# Notebook: a minibinder against a sulfatase

The target was a sulfatase, possibly one domain of the full protein; sulfatases are enzymes that remove sulfate groups from their substrates. The binder was a minibinder of 81 residues. Every structure and every outcome below was computed, none was measured, and whether any of these designs binds in reality is unknown.

Target sequence: MYGLEELREALSNPHLVLRELNRAYHRRLYTRPYNTAGIDVFEADWDNLVILDACRYDVFCEHTDFEGVETRTSRGGATPEFVRGNFTGKQRHDVVYATANTWYFELEDEIDAEVHAALYAPDRDPEVLTEKALDAAEEYPNKRLAVHYIPPHHPFKGPTADEHFPSYEDQSDALFERIQRGDLDIDDETLRQAYVENLEWVLPEVERLLSELDGKTVVTADHGELLGDRTAPVPVRDYGHHVGLYVDQLVEVPWYESTNGSRRRIVPEEPDTDVTDVEKESVEQRLEELGYR

Starting binder sequence: MSEFQKLYKEAMEEYKKTLAEVNELLKEKGENLFPEITDSFFFGDSDSDSDSSDEDYLVFYLILSLFVAYLKIYKEELENQ

Predicted starting complex, target first:
């Protein structure tokens, strides 16, 4: 429901109205709960699933050395929608899900989902999640392992961000809106370079998992990122990532497969609810530290 | 036909024309075409446009005018590539 403040903001920011119209188009007038053209990543064949947050297919191909990268369509234009589309109503007792983002835990009551164990890495440094994933592979050798990183998603950390962006700790959720309004003096080329440097930041962790985890590993993304692209059907020059906006730059994701050693024997088991409950407490503490609670 | 129904119909015709021009340029560049928005986007899948108020047509006319404006900007960008 739109209030006076939302109306005043829309009149001052016409891209918000047009983005909403594009979202209504893609959601088929809100009859679509997520991008139903997208795949359920858990139905695919893998032992390890590595999910990069906000990683575009084209950028992945252009700025990595991986060969034979395919594309898939994501169920979400943003992480909460990806979570809704892949987890809702599913009992994946063969999966351990290790994540640096909080969305699975925040959406728990809504999605009514089960995994064998859900693990949270509370630091955005991707090495922290890598260590947690490698520990999980040892503790749960007969489960599929899904690992959900934050980079290339902002905050941006590389030398371009150091020079042109707010400090890492001061980059807020409103970063892309500030760029779109011209409140930050950052052009699209500078934005793209900062984004690429965040991909370069996480790539060593991906390569470490590819080399150290046995079995078939898939590297993909939850969604992409708008970097000043013209969206459709109304060609709005837009930034960031948005629920319900199923343009290629947001829903076309990389799909890279690599096998190391033998495939794992996978055995589903009832949820380890004690472990997941401890991880939920860590999520609540992190949300308080970030000011979300 | 009311004044606002006329404005909506005229904007829809201009939209379709401008979209066709954009899509011809995208086709020449080997890029994905933009989909066409139809009356059902504004009025839904049911045939309810006969029940719509003049205020609805005015709102939809203004929205279509923005669509056309953005398509014309994009057309110029494509022509300058």
């Amino acid at each position: 429901m739109y209030g006076l403040e939302e109306l005043r903001e829309a009149l001052s920011n016409p891209h918000l109205v047009l983005r909403e119209l594009n979202r209504a188009y893609h959601r088929r007038l809100y009859t679509r709960p997520y991008n139903t053209a997208g795949i359920d990543v858990f139905e695919a064949d893998w032992d390890n699933l590595v999910i990069l947050d906000a990683c575009r297919y084209d950028v992945f191909c252009e700025h990595t050395d991986f060969e034979g990268v395919e594309t898939r369509t994501s169920r979400g234009g943003a992480t909460p929608e990806f979570v809704r589309g892949n987890f809702t109503g599913k009992q994946r007792h063969d999966v351990v899900y290790a994540t640096a983002n909080t969305w699975y835990f925040e959406l728990e009551d809504e999605i009514d989902a089960e995994v064998h164990a859900a693990l949270y890495a509370p630091d955005r440094d991707p090495e922290v999640l890598t260590e947690k994933a490698l520990d999980a592979a040892e503790e749960y050798p007969n489960k599929r392992l899904a690992v959900h990183y934050i980079p290339p998603h902002h905050p941006f950390k590389g030398p371009t961000a150091d020079e042109h962006f707010p400090s890492y700790e001061d980059q807020s959720d409103a970063l892309f809106e500030r760029i779109q309004r011209g409140d930050l003096d950052i052009d699209d080329e500078t934005l793209r370079q900062a984004y690429v440097e965040n991909l370069e930041w996480v790539l060593p962790e991906v390569e470490r998992l590819l080399s150290e985890l046995d079995g078939k590993t898939v590297v993909t993304a939850d969604h992409g990122e708008l970097l000043g692209d013209r969206t459709a059907p109304v060609p709005v020059r837009d930034y960031g990532h948005h629920v319900g906006l199923y343009v290629d730059q947001l829903v076309e994701v990389p799909w890279y497969e690599s096998t190391n050693g033998s495939r794992r024997r996978i055995v589903p088991e009832e949820p380890d609810t004690d472990v997941t409950d401890v991880e939920k407490e860590s999520v609540e503490q992190r949300l308080e530290e970030l000011g979300y609670r | 036909m009311s004044e606002f129904q006329k404005l909506y119909k005229e904007a829809m015709e201009e939209y379709k024309k401008t979209l066709a021009e954009v899509n011809e340029l995208l086709k020449e560049k080997g890029e994905n075409l933009f989909p066409e928005i139809t009356d059902s986007f504004f009025f839904g899948d049911s045939d309810s446009d006969s029940d719509s108020s003049d205020e609805d047509y005015l709102v939809f006319y203004l929205i279509l005018s923005l669509f056309v404006a953005y398509l014309k900007i994009y057309k110029e960008e494509l022509e300058n590539q």

The starting design was the first parent. No trustworthy placement on the target could be predicted for it, so its contacts could not be described. Each variant was compared with the current parent and replaced it only if it was predicted to bind better.

## 1. F67L

The replacement F67L swapped one nonpolar side chain for a smaller one on the binder's helix 4. It brought a large predicted gain, and the variant became the parent. The starting design offered no reliable contacts for F67. In the new model, the binder's L67 lay against the target's L18, on a helix, and V234, in a loop. Leucine's smaller, non-aromatic side chain may have suited this nonpolar spot better, though without a reliable earlier pose the comparison stays open.

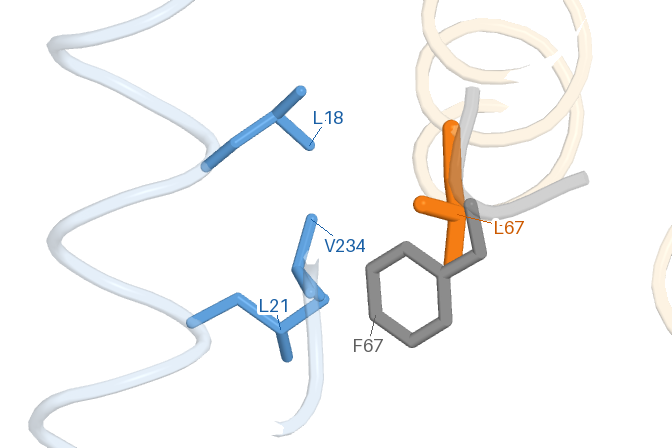
Close-up of F67L, with the old side chain in gray, the new one in orange and the target's L18, L21 and V234 in blue. Only one of the repeated predictions is pictured each time, with dashes for its possible hydrogen bonds; the description keeps to bonds found in a majority of the models.

## 2. L66Y and L67M

Two neighboring replacements on helix 4 came together: L66Y and L67M. The pair was predicted to strengthen binding, and it was carried forward as the parent. L66 had sat against the target's P14, V17 and L18; Y66 kept P14 and L18 and exchanged V17 for L11. M67 held V234 but no longer touched L18. Elsewhere, the binder's F34 reached T231 and P233 and its P35 reached Y25, while Y70 gave up a hydrogen bond to the backbone of R237. Tyrosine's larger aromatic surface may have suited the target helix, but the pair was not separated here.

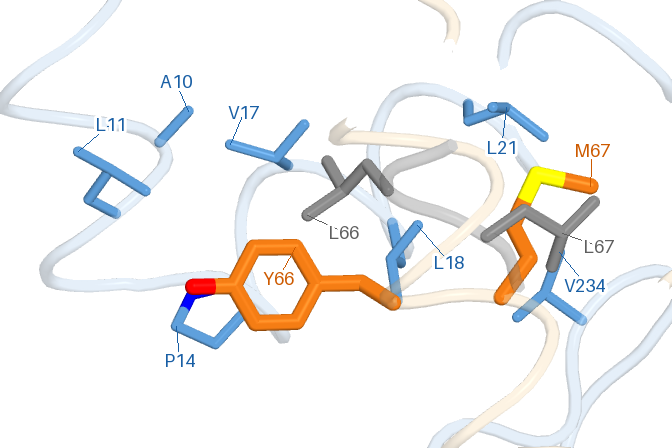
Close-up of L66Y and L67M, with old side chains in gray, new ones in orange and the target's A10, L11, P14, V17, L18, L21 and V234 in blue.

## 3. E77A

Near the end of helix 4, the replacement E77A exchanged an acidic side chain for a small nonpolar one. A large predicted loss followed, so the parent stayed. In the parent, E77 formed a salt bridge with the target's R230, which sits on a strand. The variant gave no dependable pose in which to follow A77. Alanine carries no charge and could not have made that salt bridge, which probably contributed to the loss.

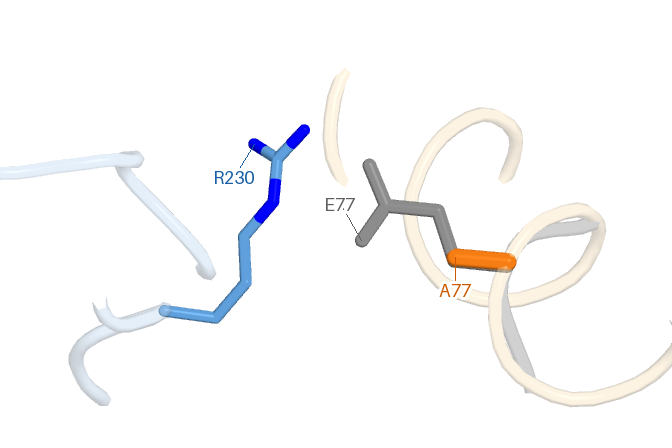
Close-up of E77A laid onto the parent's pose, with the old side chain in gray, the new one in orange and the target's R230 in blue.

## 4. E55P and Y70R

This variant carried two replacements on helix 4, E55P near its start and Y70R further along. Together they were predicted to weaken binding greatly, and the parent was kept. E55 had only grazed the target's M1 and Y2, and P55 had no lasting contact. Y70 had rested on L18, P235 and V236; R70 retained only L18. F34 also lost T231. A charged arginine seems a poor match for the nonpolar loop residues P235 and V236, although the proline's share of the loss cannot be separated.

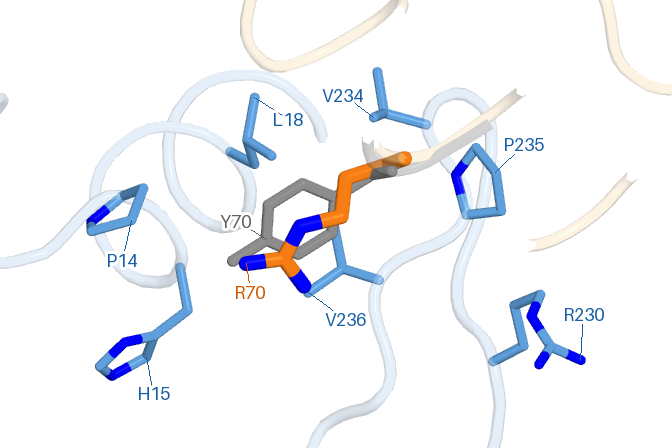
Close-up of Y70R, with the old side chain in gray, the new one in orange and the target's P14, H15, L18, R230, V234, P235 and V236 in blue.

## 5. E55I and Y74I

Two isoleucines were placed on helix 4, as E55I and Y74I. Predicted binding fell sharply, leaving the parent in place. Y74 had lain across the target's R230 and P235, whereas E55 made only slight contact with M1 and Y2. The variant had no reliable pose, so neither new side chain could be traced. Losing the aromatic ring at position 74 may have mattered, but the two replacements were not tested apart.

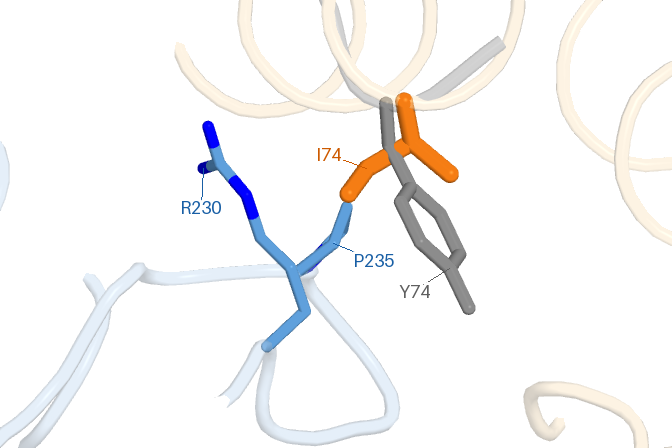
Close-up of Y74I laid onto the parent's pose, with the old side chain in gray, the new one in orange and the target's R230 and P235 in blue.

## 6. L58E

The replacement L58E put an acidic side chain where helix 4 had carried a leucine. The result was a predicted gain, and this variant became the new parent. L58 had made no lasting contact with the target. E58 lay against L4 and formed a salt bridge with R8, both on target helices. Nearby, E55 gained a hydrogen bond to the backbone of L4, V59 moved from Y2 to L7, and L62 reached L11; the binder's F42 lost L21. The opposite charges of E58 and R8 offer a likely reason for the improvement.

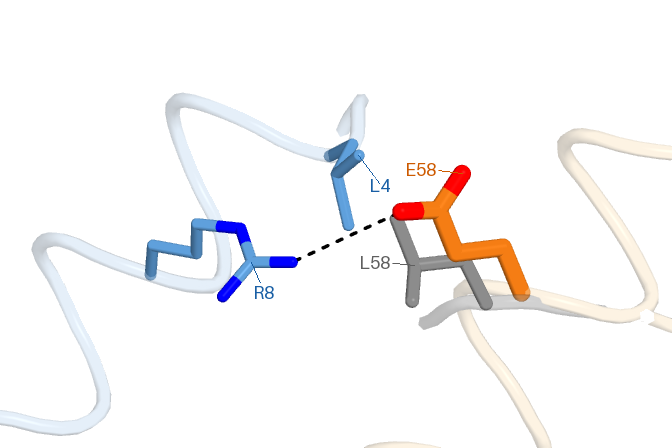
Close-up of L58E, with the old side chain in gray, the new one in orange and the target's L4 and R8 in blue.

## 7. E55Q and E77D

Two acidic positions on helix 4 changed at once, through E55Q and E77D. The variant suffered a large predicted loss and was not carried forward. Q55 only brushed G3 and L4, without the hydrogen bond E55 had made to the backbone of L4. D77 still formed the salt bridge with R230. The lost hydrogen bond may have contributed, but the shorter aspartate could also have had a cost that the contacts do not show.

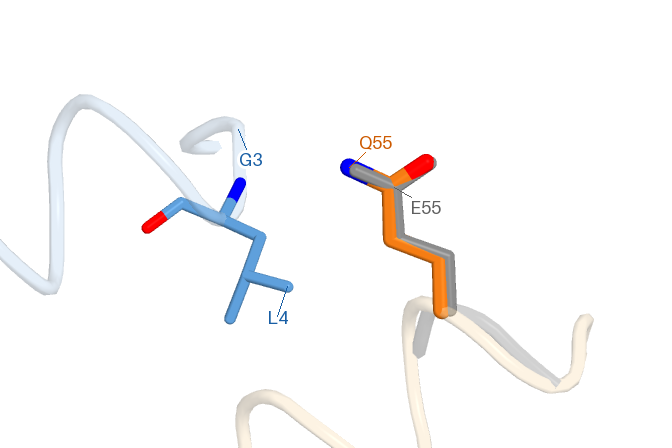
Close-up of E55Q, with the old side chain in gray, the new one in orange and the target's G3 and L4 in blue.

## 8. E77Q

Here E77Q stood alone, trading the acid for a neutral side chain of similar size. It was predicted to weaken binding by a wide margin, so the parent remained. E77 had held its salt bridge with the target's R230, and no dependable pose was found for Q77. Glutamine is polar but uncharged, which suggests that the negative charge, and not just the size of the side chain, was important beside this arginine.

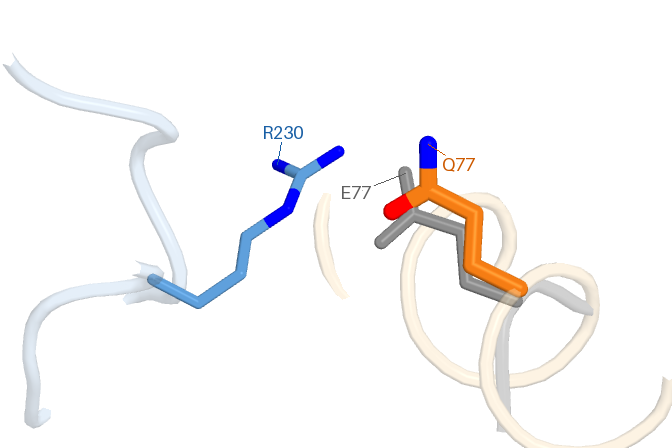
Close-up of E77Q laid onto the parent's pose, with the old side chain in gray, the new one in orange and the target's R230 in blue.

## 9. F41V

On the binder's helix 2, the replacement F41V shortened an aromatic side chain to a small branched one. The predicted loss was large, and the parent held. F41 had covered the target's L21, A24, Y25 and L29, but V41 kept only L21. M67 picked up L21, while L62 lost L7. Valine was probably too small to cover the nonpolar patch that phenylalanine had filled.

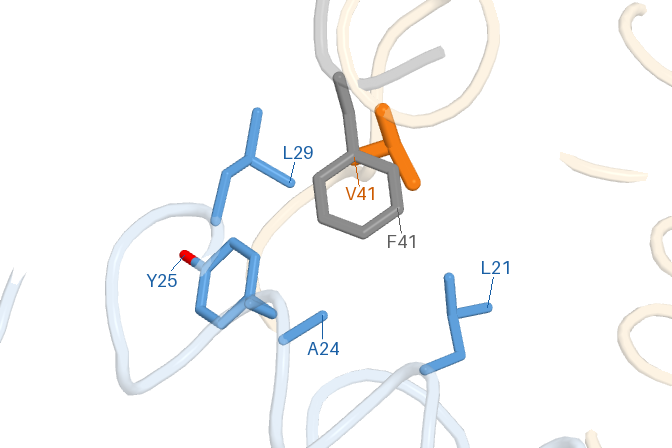
Close-up of F41V, with the old side chain in gray, the new one in orange and the target's L21, A24, Y25 and L29 in blue.

## 10. F34I and Y74K

The replacements F34I, in a binder loop, and Y74K, on helix 4, were made together. Modelled binding dropped steeply, and the parent was retained. F34 had rested on T231, A232, P233 and P235 in the target's loop, and Y74 on R230 and P235. Neither new side chain could be placed with confidence. Lysine near R230 brings two positive charges together, a plausible source of trouble, but the loss of F34's ring may have counted as well.

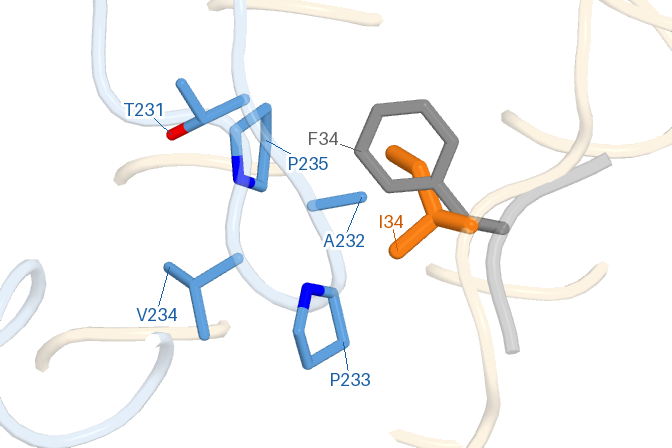
Close-up of F34I laid onto the parent's pose, with the old side chain in gray, the new one in orange and the target's T231, A232, P233, V234 and P235 in blue.

## 11. M67L

M67L returned leucine to a position where it had served before, now alongside Y66 and E58. This time a large predicted loss resulted, and the parent kept methionine. L67 still touched V234, just as M67 had. The changes lay elsewhere: E55 lost its hydrogen bond to the backbone of L4, E58 lost its packing on L4, and L62 lost L7, while I63 gained L21. The direct contact does not explain the result; leucine may simply have fitted less well among the new neighbors.

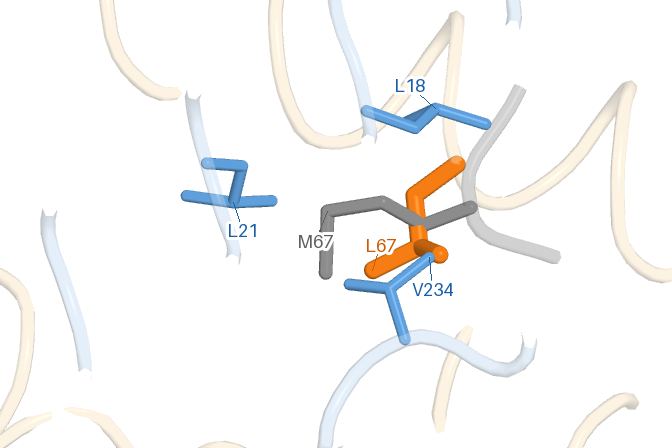
Close-up of M67L, with the old side chain in gray, the new one in orange and the target's L18, L21 and V234 in blue.

## 12. P35Q

In the binder loop next to F34, P35Q replaced a nonpolar residue with a polar one. A severe loss was predicted, and the parent went on unchanged. P35 had sat against the target's Y25 and P233, while Q35 had no reliable placement. Glutamine's polar side chain was probably less at home against this largely nonpolar surface.

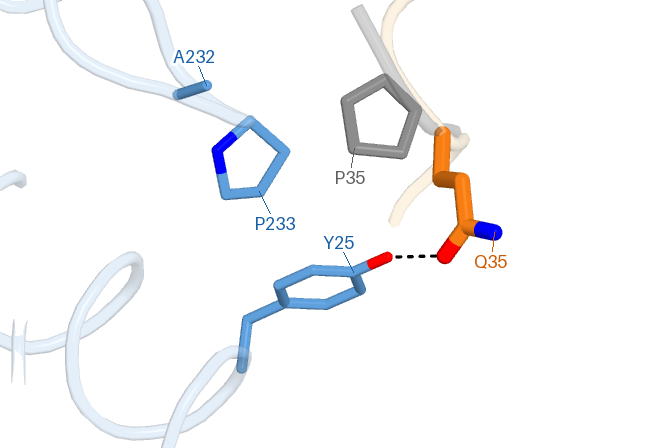
Close-up of P35Q, with the old side chain in gray, the new one in orange and the target's Y25, A232 and P233 in blue.

## 13. Y70F

Y70F removed a single hydroxyl group from helix 4 and kept the aromatic ring. Even so, it was predicted to weaken binding greatly, so the parent stayed. Y70 had packed against P14, L18, P235 and V236; F70 could not be placed dependably. The parent showed no hydrogen bond from Y70 to the target, so its contacts do not explain why losing the hydroxyl cost so much.

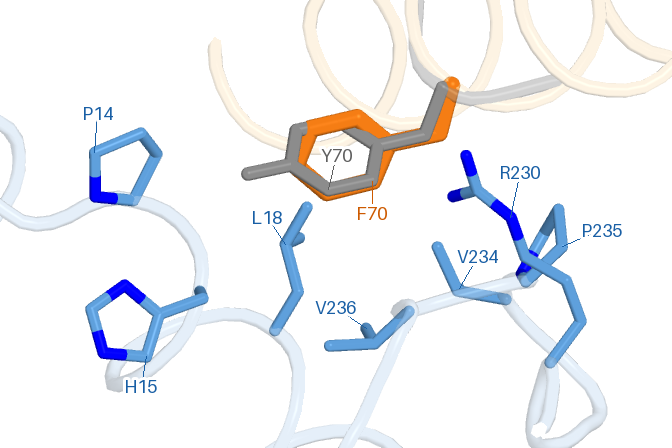
Close-up of Y70F laid onto the parent's pose, with the old side chain in gray, the new one in orange and the target's P14, H15, L18, R230, V234, P235 and V236 in blue.

## 14. F41M and Y66S

This variant joined F41M on helix 2 to Y66S on helix 4. It showed a large predicted loss, and the parent was not replaced. The binder settled in a different pose. M41 touched H15 in place of L21, A24, Y25 and L29, and residue 41 formed a backbone-to-backbone hydrogen bond with R237. S66 had no lasting contact, where Y66 had covered L11, P14 and L18. Two aromatic side chains were lost together, which may have loosened the original arrangement; their shares cannot be told apart.

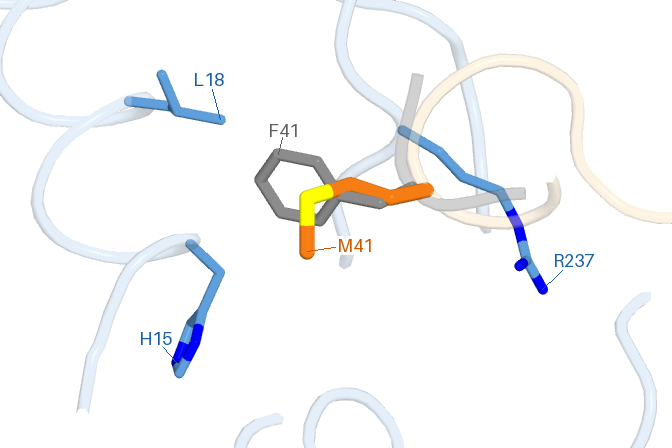
Close-up of F41M with the old binder laid onto the new pose, the old side chain in gray, the new one in orange and the target's H15, L18 and R237 in blue.

## 15. Y74D

Y74D set an acidic side chain close to the target's R230. Despite the opposite charges, it was predicted to weaken binding by a large margin, and the parent was kept. D74 still touched R230 and P235 and added a salt bridge with R230, as did the binder's E31. Yet E77 lost its own salt bridge with that arginine, and F34 lost T231. The new acid may have competed with E77 for R230 without replacing what the tyrosine provided.

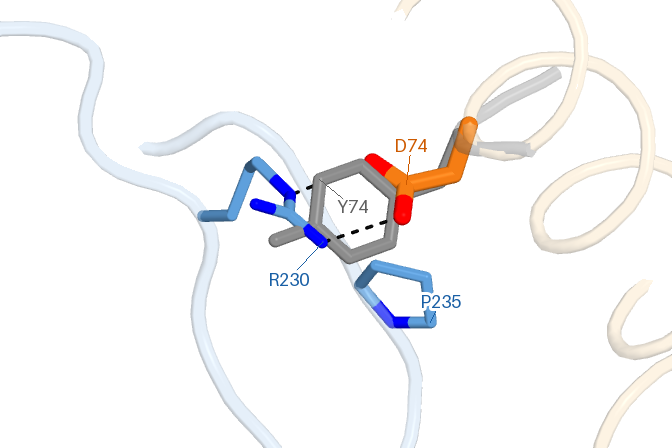
Close-up of Y74D, with the old side chain in gray, the new one in orange and the target's R230 and P235 in blue.

## The final design

The best design was the L58E variant, which also carried Y66 and M67. It was predicted to bind far better than the starting design, with a confidently modelled interface.

Final binder sequence: MSEFQKLYKEAMEEYKKTLAEVNELLKEKGENLFPEITDSFFFGDSDSDSDSSDEDYEVFYLILSYMVAYLKIYKEELENQ

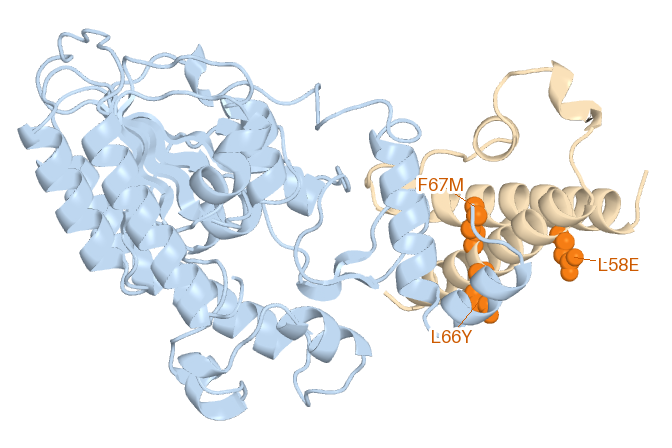
The whole final complex, with the target in pale blue, the binder in pale orange and the side chains that differ from the start shown as orange spheres.

## What this target wants from a binder

The predictions favor a long helix that lays nonpolar and aromatic side chains along the target's first helices and places acids near its arginines. E77 should stay glutamate: alanine and glutamine each brought a large predicted loss alone, and aspartate fared no better in company with E55Q. E58 suits R8. E55 appears useful, though its replacements were only tried in pairs.

Y70 is best left as tyrosine, since even phenylalanine was costly. Y74 also seems to need its aromatic ring; aspartate failed to improve on it alone, while isoleucine and lysine were tried only in pairs. Y66 looks favorable against L11, P14 and L18, with the same caution about paired changes. Position 67 takes a flexible nonpolar side chain, and methionine was preferred once Y66 and E58 were present.

Away from that helix, F41 should remain large and aromatic to cover L21, A24, Y25 and L29, and P35 should remain nonpolar against Y25 and P233. F34 probably belongs with them, although its only replacement came with another. What the predictions advise against is shrinking the aromatic side chains, neutralizing the acid that faces R230, or adding a further acid beside it at position 74.